# Substitutions in a minibinder against a peptidoglycan binding-like protein

The target is a peptidoglycan binding-like domain-containing protein from Actinomycetes.

Target sequence: MGYVMQVQANPGVEQTATLRRGFTLGTTRLCQAMVALGMAHPTPVPQFPYSDHLDRDDFRDDQPVTDRAHAYLRALEQTRTDHGSRGHARLPGIPVHKLASGDGWHVTAQECREALAAYQLATTTGTPHPAALGDDVLPFLRTAARHNGFRTH

Starting binder sequence: MNSSSEGNKLVNKKERKEFKRILKEIKKLLKKVAKHDPERYAVYKKDYEILEKNIDKPTKQMLEAAKYLLEGMRDFLANQ

Predicted starting complex, target first:
Amino acid sequence: MGYVMQVQANPGVEQTATLRRGFTLGTTRLCQAMVALGMAHPTPVPQFPYSDHLDRDDFRDDQPVTDRAHAYLRALEQTRTDHGSRGHARLPGIPVHKLASGDGWHVTAQECREALAAYQLATTTGTPHPAALGDDVLPFLRTAARHNGFRTH
Amino acid sequence: MNSSSEGNKLVNKKERKEFKRILKEIKKLLKKVAKHDPERYAVYKKDYEILEKNIDKPTKQMLEAAKYLLEGMRDFLANQ
């Protein structure tokens, strides 16, 4: 189980391929470790718009070419926006639903910084580095925090 | 972020001065956060208290935590 996480360029900066990273954050063990450290907090996964009415003719080169494909993509982005910032950000850190799938979630630089702060505070108070976190998560989050967070695909 | 052994090292005199400055700013921002979001305030205050207990002998890891906490609080307040 995996999806691609891509560090987002800051506003006005061109998105380059070198900001792309591929590894799995969405495993149950990893999310549980992040929650235990306060890096993430549990949130419900929202219902995305259905695509049952679409077919291959609605897209060309991964781009919408019909009104219904455009409407579907607008509905997807509206869902991401509705669940991306305010309703689930009552606690510091990363909302878990943004880590659950490659559905285009944007984990913001703020959310990355709050996760890093939580990690540092937990380890300062004696919590050991969890094996489920491995060696790659913190460097990735530090990079995302210096840029515009990351997006899942 | 520093490795666990590097992060456990105490900060130097310049870094300790920076740590104190950051904690003073965090304390100031806590008053603003309390007005907007009591739940976030409680989390940030707990974090601040952990760091403040070590104000005389902070580690490099604590300094990094303080920097991230301050940035997160500023980001939160800027979106209010």

All structures and outcomes here come from computed predictions rather than measurements.

## Round 1: Leu51Phe

Leu51, in binder helix 3, rests against the target's Leu121. Against the target, the Leu51Phe variant is predicted to perform worse than the template, which is still the starting design. No reliable pose emerges, perhaps because a rigid ring fits poorly where two leucines meet.

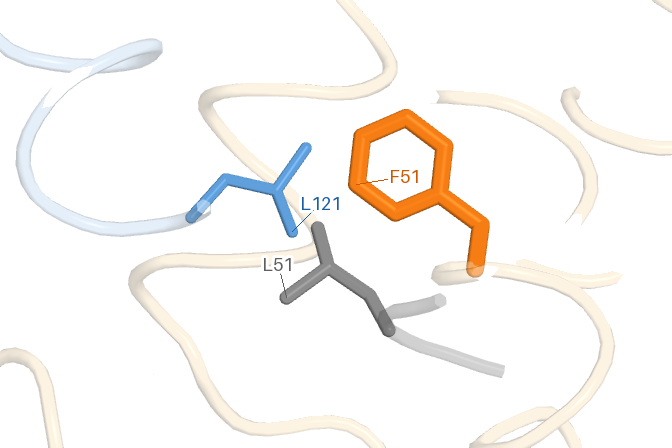
Leu51Phe beside target Leu121, with the old side chain gray, the new one orange and target residues blue. Each close-up shows one of several predicted models, with close polar atoms joined by dashes; the description keeps to bonds found in a majority of the models.

## Round 2: Gly72Ala

Gly72, in binder helix 4, only grazes target Gln110 and Glu114. Gly72Ala seems to enhance predicted affinity and joins the template. The methyl group meets target Arg113 and Glu114, probably filling a small gap while steadying the helix. Elsewhere, binder Glu64 reaches target Gln120, and binder Ile50 loses target Thr125.

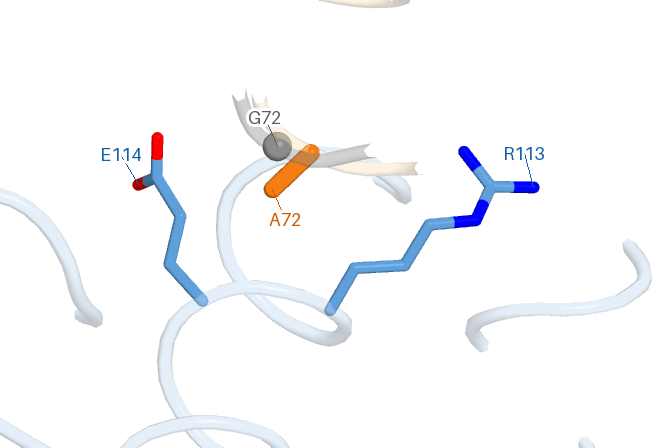
Gly72Ala with target Arg113 and Glu114.

## Round 3: Val43Trp

Val43, in binder helix 3, touches Pro92 in a target loop. The Val43Trp variant is modelled to engage the target about as strongly as the template, which stays. Tryptophan adds target Leu91, and binder Arg40 hydrogen-bonds to that residue's backbone. Binder Tyr44 loses Pro92, however, so gains and losses may cancel.

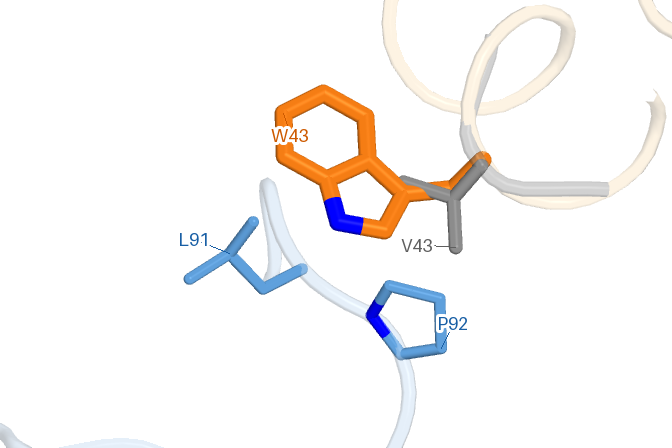
Val43Trp with target Leu91 and Pro92.

## Round 4: Ala72Tyr

The binder's Ala72 sits against target Arg113 and Glu114. The Ala72Tyr variant performs far worse than the template in the prediction and is dropped. It finds no dependable pose, suggesting that a gap suited to a methyl group cannot hold a ring.

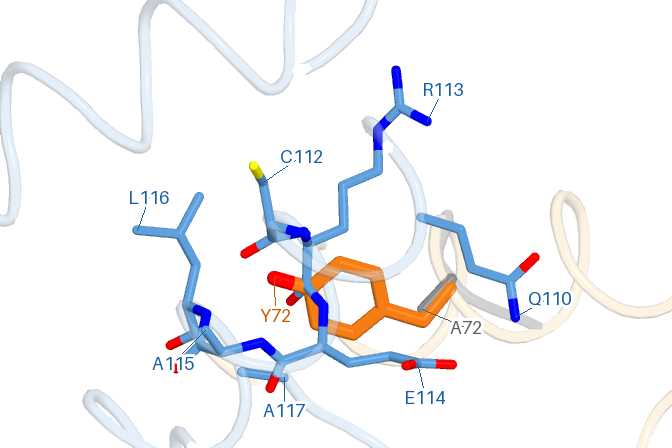
Ala72Tyr laid onto the template's pose, near target Gln110, Arg113, Glu114 and Ala117.

## Round 5: Glu71Trp

Glu71, in binder helix 4, lies along target Arg113 and forms a salt bridge with it. Glu71Trp seems to diminish computed affinity and is not kept. Tryptophan still touches Arg113 and reaches target Ala145 and Arg146, but the wider contact apparently cannot replace the charge pairing.

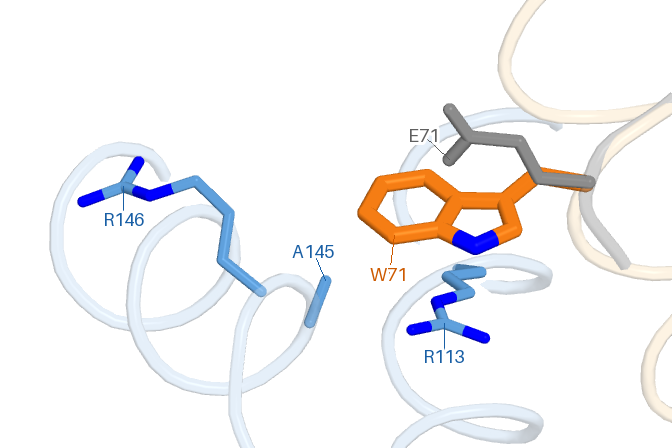
Glu71Trp with target Arg113, Ala145 and Arg146.

## Round 6: Tyr68Trp

Tyr68, in binder helix 4, contacts target Leu116 and Ala117. The Tyr68Trp variant is expected to bind about as strongly as the template, which is retained. The larger ring adds target Arg113, Ala145 and Arg146, and binder Asn79 hydrogen-bonds to target Gln110. These gains may be offset by binder Tyr44 losing its hold on target Pro92 and Glu114.

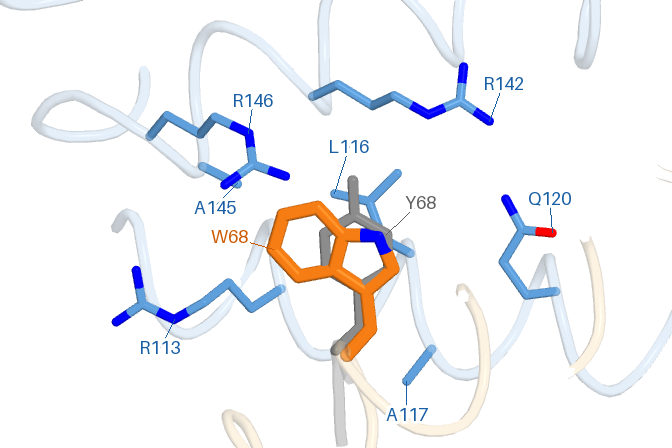
Tyr68Trp with target Arg113, Leu116, Ala117, Ala145 and Arg146.

## Round 7: Met1Asp

Met1, in the binder's opening loop, has no persistent target contact in the current template. The Met1Asp variant is predicted to perform on par with the template and is set aside. Aspartate finds no lasting partner either, which likely explains the result, although binder Arg40 gains a hydrogen bond to the backbone of target Leu91.

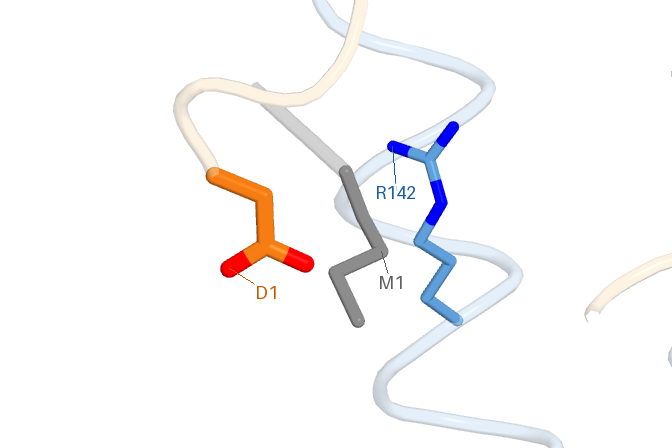
Met1Asp near target Arg142, with the old binder laid onto the new pose.

## Round 8: Ala72His

This substitution puts an imidazole where binder Ala72 meets target Arg113 and Glu114. Ala72His seems to cut predicted affinity sharply, so alanine stays. No convincing pose is found; like tyrosine, histidine is probably too large.

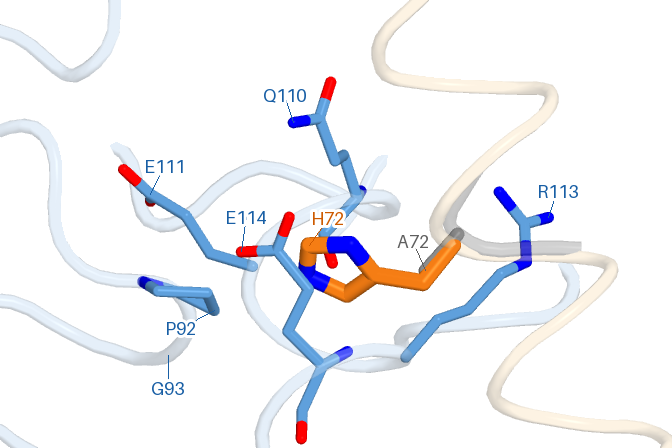
Ala72His laid onto the template's pose, near target Pro92, Gln110, Arg113 and Glu114.

## Round 9: Ala65Asp

Ala65, in binder helix 4, nestles against target Gln120 and Leu121. The Ala65Asp variant is modelled to engage the target far less strongly than the template and is discarded. Its pose is uncertain, plausibly because a carboxylate beside leucine is both crowded and cut off from water.

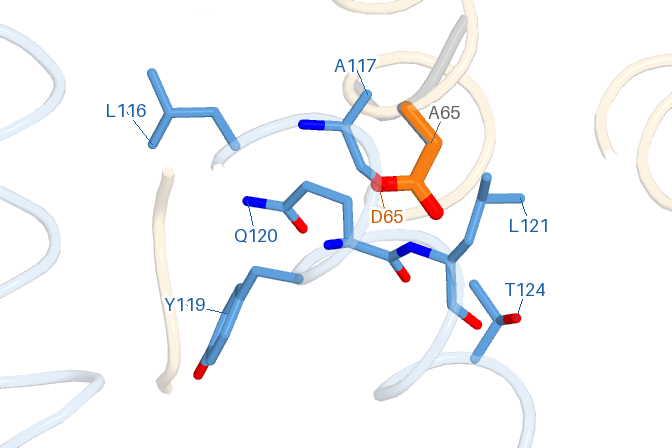
Ala65Asp laid onto the template's pose, near target Ala117, Gln120 and Leu121.

## Round 10: Ala72Asp

Here an acid replaces the binder methyl group that touches target Arg113 and Glu114. The Ala72Asp variant performs far worse than the template in the model and is not adopted. Again there is no reliable pose. Glu114 may repel the aspartate, but limited room is the simplest explanation covering tyrosine and histidine too.

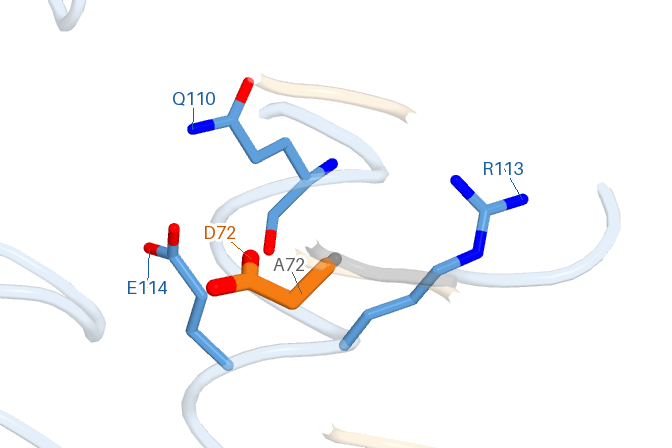
Ala72Asp laid onto the template's pose, near target Gln110, Arg113 and Glu114.

## Round 11: Asp47Tyr

Asp47, in binder helix 3, lies against target Leu121. Asp47Tyr seems to enhance predicted affinity greatly and is carried forward. Tyrosine covers target Ala118 as well as Leu121, and this nonpolar patch probably suits a ring better than a charge. Binder Glu64 also gains a hydrogen bond to target Gln120 and a salt bridge with target Arg142.

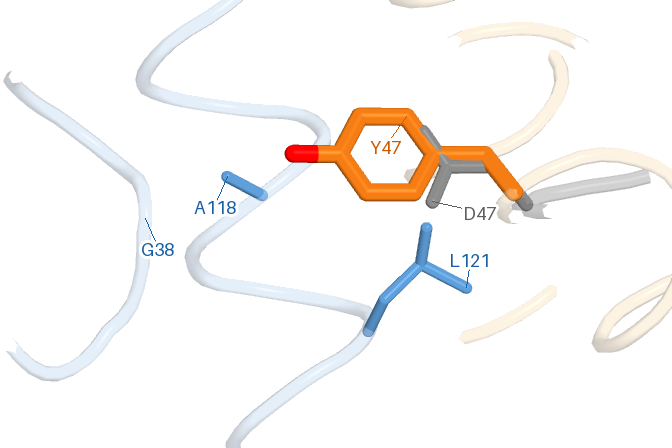
Asp47Tyr with target Gly38, Ala118 and Leu121.

## Round 12: Arg40Asn

Arg40, in binder helix 3, hydrogen-bonds to the backbone of target Arg90, leans on Pro92 and forms a salt bridge with Glu114. The Arg40Asn variant is predicted to bind far less strongly than the template, so arginine remains.

Asparagine makes no lasting contact, and the pose shifts. Binder Tyr47 trades target Ala118 for Pro92, while binder Tyr44 leaves Pro92 and hydrogen-bonds to target Gln110. Arginine's length and charge appear to anchor this end of the interface.

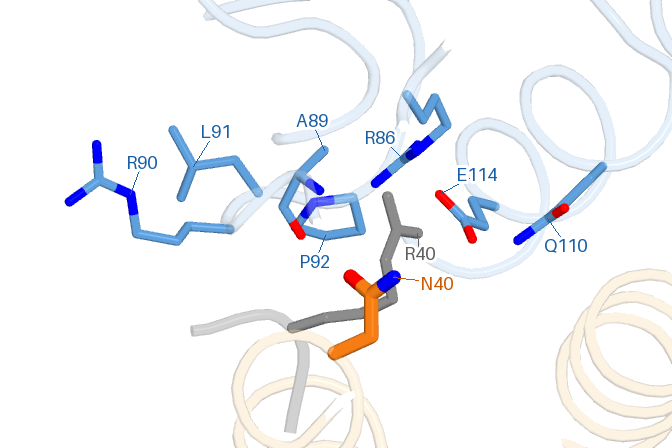
Arg40Asn with target Arg90, Leu91, Pro92 and Glu114.

## Round 13: Tyr68Asn

The binder's Tyr68 now touches target Arg113, Leu116 and Ala117. The Tyr68Asn variant is computed to perform better than the template and takes its place.

Asparagine gives up Ala117, keeps the other contacts and hydrogen-bonds to target Gln120. Binder Gln61 gains a hydrogen bond to Gln120's backbone, and the backbone of binder Ala65 also bonds to Gln120. Since tryptophan brought no gain, a polar fit seems to matter more here than size.

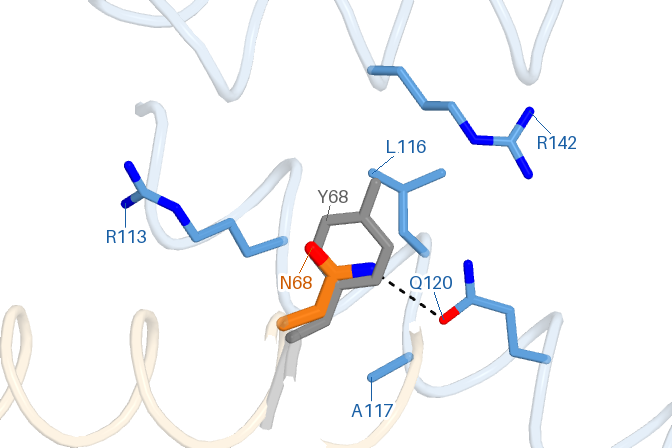
Tyr68Asn with target Arg113, Leu116, Ala117 and Gln120.

## Round 14: Gln61Lys

Gln61, in binder helix 4, rests on target Gln120 and hydrogen-bonds to its backbone and to target Thr123 and Thr124. Gln61Lys seems to leave predicted affinity intact, and the template is unchanged. Lysine keeps only the Gln120 contact and the Thr123 bond, suggesting that the other bonds are dispensable.

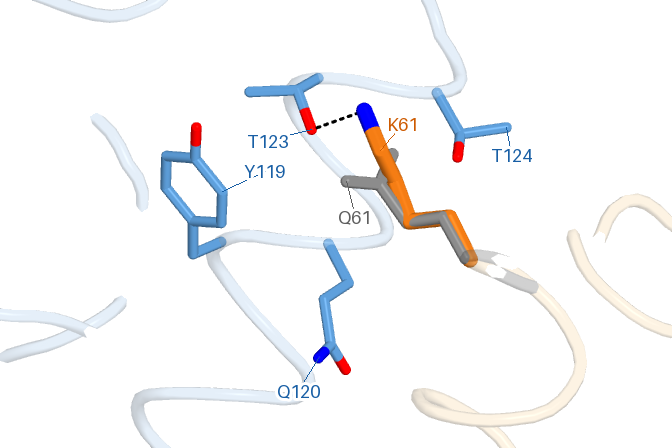
Gln61Lys with target Gln120, Thr123 and Thr124.

## Round 15: Asn54His

Asn54, in binder helix 3, has no consistent partner on the target. The Asn54His variant is expected to engage the target about as strongly as the template and is not kept. Histidine also makes no lasting contact, so the position probably lies outside the interface.

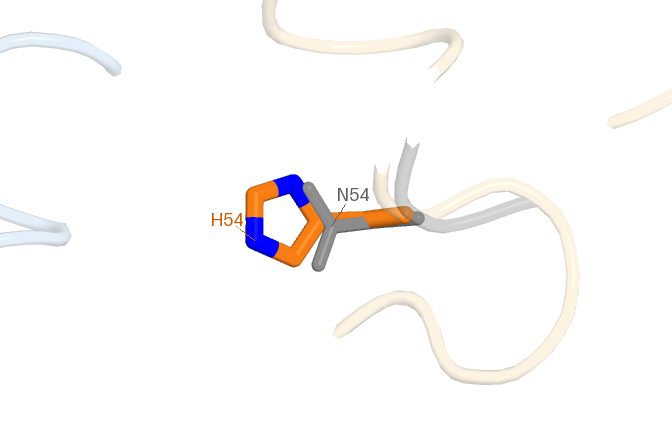
Asn54His, with no target residue close enough to draw.

## Round 16: Asp56Glu

Asp56, in a binder loop, makes no sustained target contact. The Asp56Glu variant performs on par with the template in the prediction, and aspartate stays. Glutamate preserves the charge, and its extra length apparently brings no partner within reach.

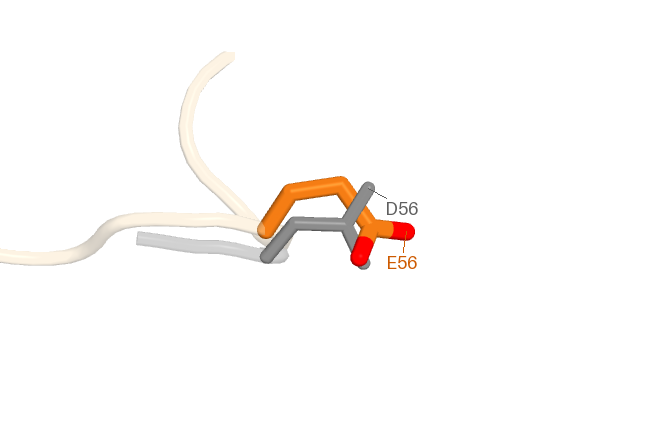
Asp56Glu, with no target residue near enough to show.

## Round 17: Tyr44Phe

Tyr44, in binder helix 3, touches target Pro92 and Glu114 and hydrogen-bonds to the latter. Tyr44Phe seems to diminish modelled affinity severely and is dropped. No trustworthy pose remains. Only the hydroxyl is removed, which points to its bond with Glu114 as an important anchor.

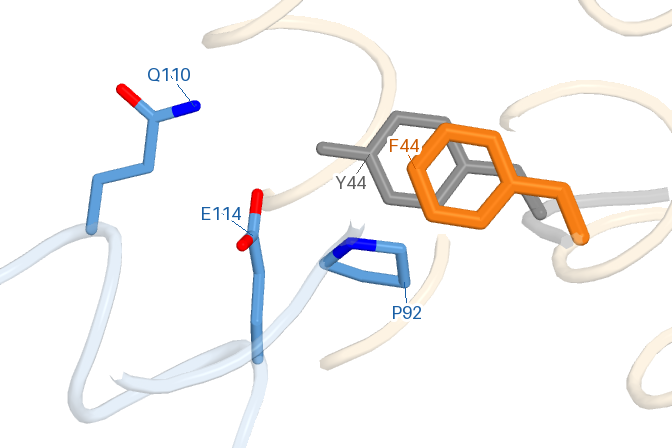
Tyr44Phe with target Pro92, Gln110 and Glu114.

## Round 18: Leu51Tyr

The binder's Leu51 still contacts target Leu121. The Leu51Tyr variant is predicted to engage the target far less strongly than the template, so leucine is retained. As with phenylalanine, the pose is unresolved, suggesting that this spot has little room for an aromatic ring.

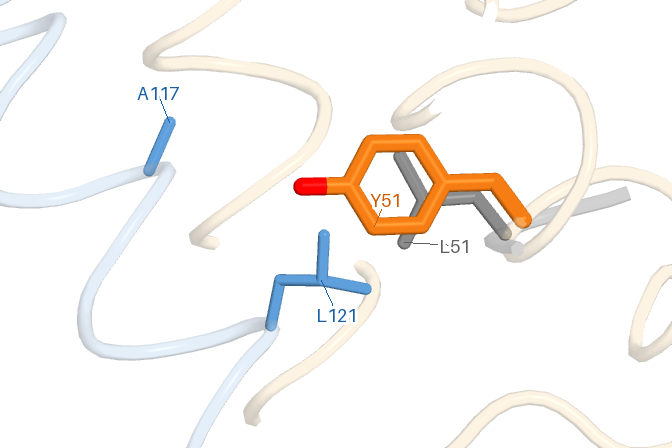
Leu51Tyr with target Ala117 and Leu121.

## Round 19: Val43Ile

The binder's Val43 remains against target Pro92. The Val43Ile variant is computed to perform on par with the template, which stands. Isoleucine makes the same contact. Together with the tryptophan result, this suggests a site that tolerates extra bulk without rewarding it.

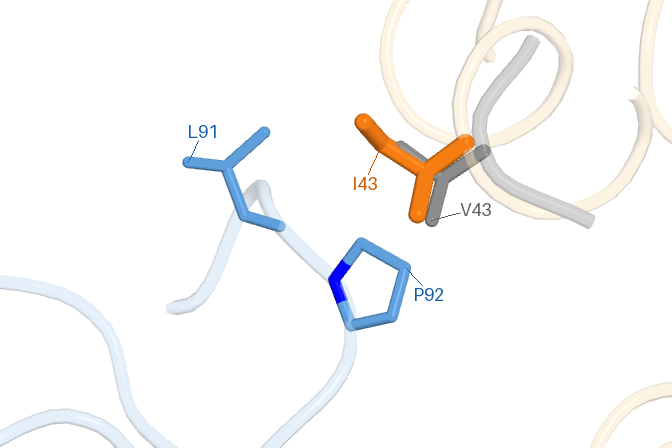
Val43Ile with target Leu91 and Pro92.

## The final design

The best design overall carries Gly72Ala, Asp47Tyr and Tyr68Asn. It is predicted to bind far better than the starting design, with a confidently modelled interface.

Final binder sequence: MNSSSEGNKLVNKKERKEFKRILKEIKKLLKKVAKHDPERYAVYKKYYEILEKNIDKPTKQMLEAAKNLLEAMRDFLANQ

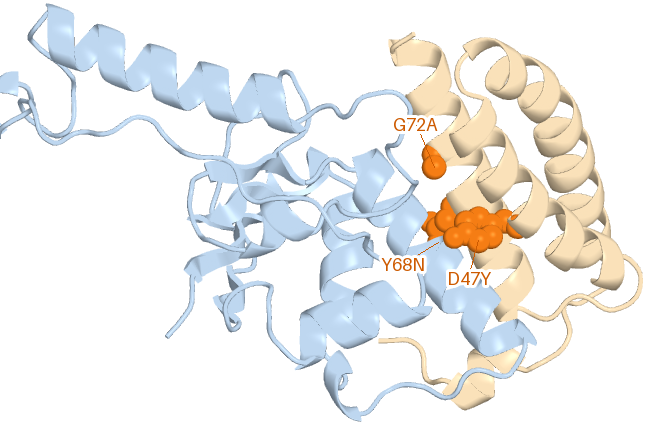
The final complex, with the target pale blue, the binder pale orange and side chains that differ from the start as orange spheres.

## What this target wants from a binder

The predictions favor binder helices 3 and 4 lying against the target's helical stretch from Gln110 to Thr124 and the loop around Pro92. At target Pro92 and Glu114, they favor a long, positive arginine at binder position 40 and a tyrosine, with its hydroxyl, at 44. Shortening the first to asparagine or changing the second to phenylalanine carries a large predicted cost.

Around target Leu121, the predictions favor nonpolar contact matched to the space: tyrosine at binder position 47, leucine at 51 and alanine at 65. Rings at 51 and aspartate at 47 or 65 are disfavored. Binder position 72 prefers alanine to glycine, and tyrosine, histidine and aspartate fare far worse there.

Target Gln120 appears to reward hydrogen bonding, with asparagine preferred to a large ring at binder position 68. Near target Arg113, glutamate at binder position 71 is favored over tryptophan. Binder Glu64 and Asp75 pair with target Arg142 and Arg113 respectively, though neither is varied here. The substitutions tried at binder positions 1, 43, 54, 56 and 61 make little predicted difference, and touching more of the target is not in itself enough to improve a design.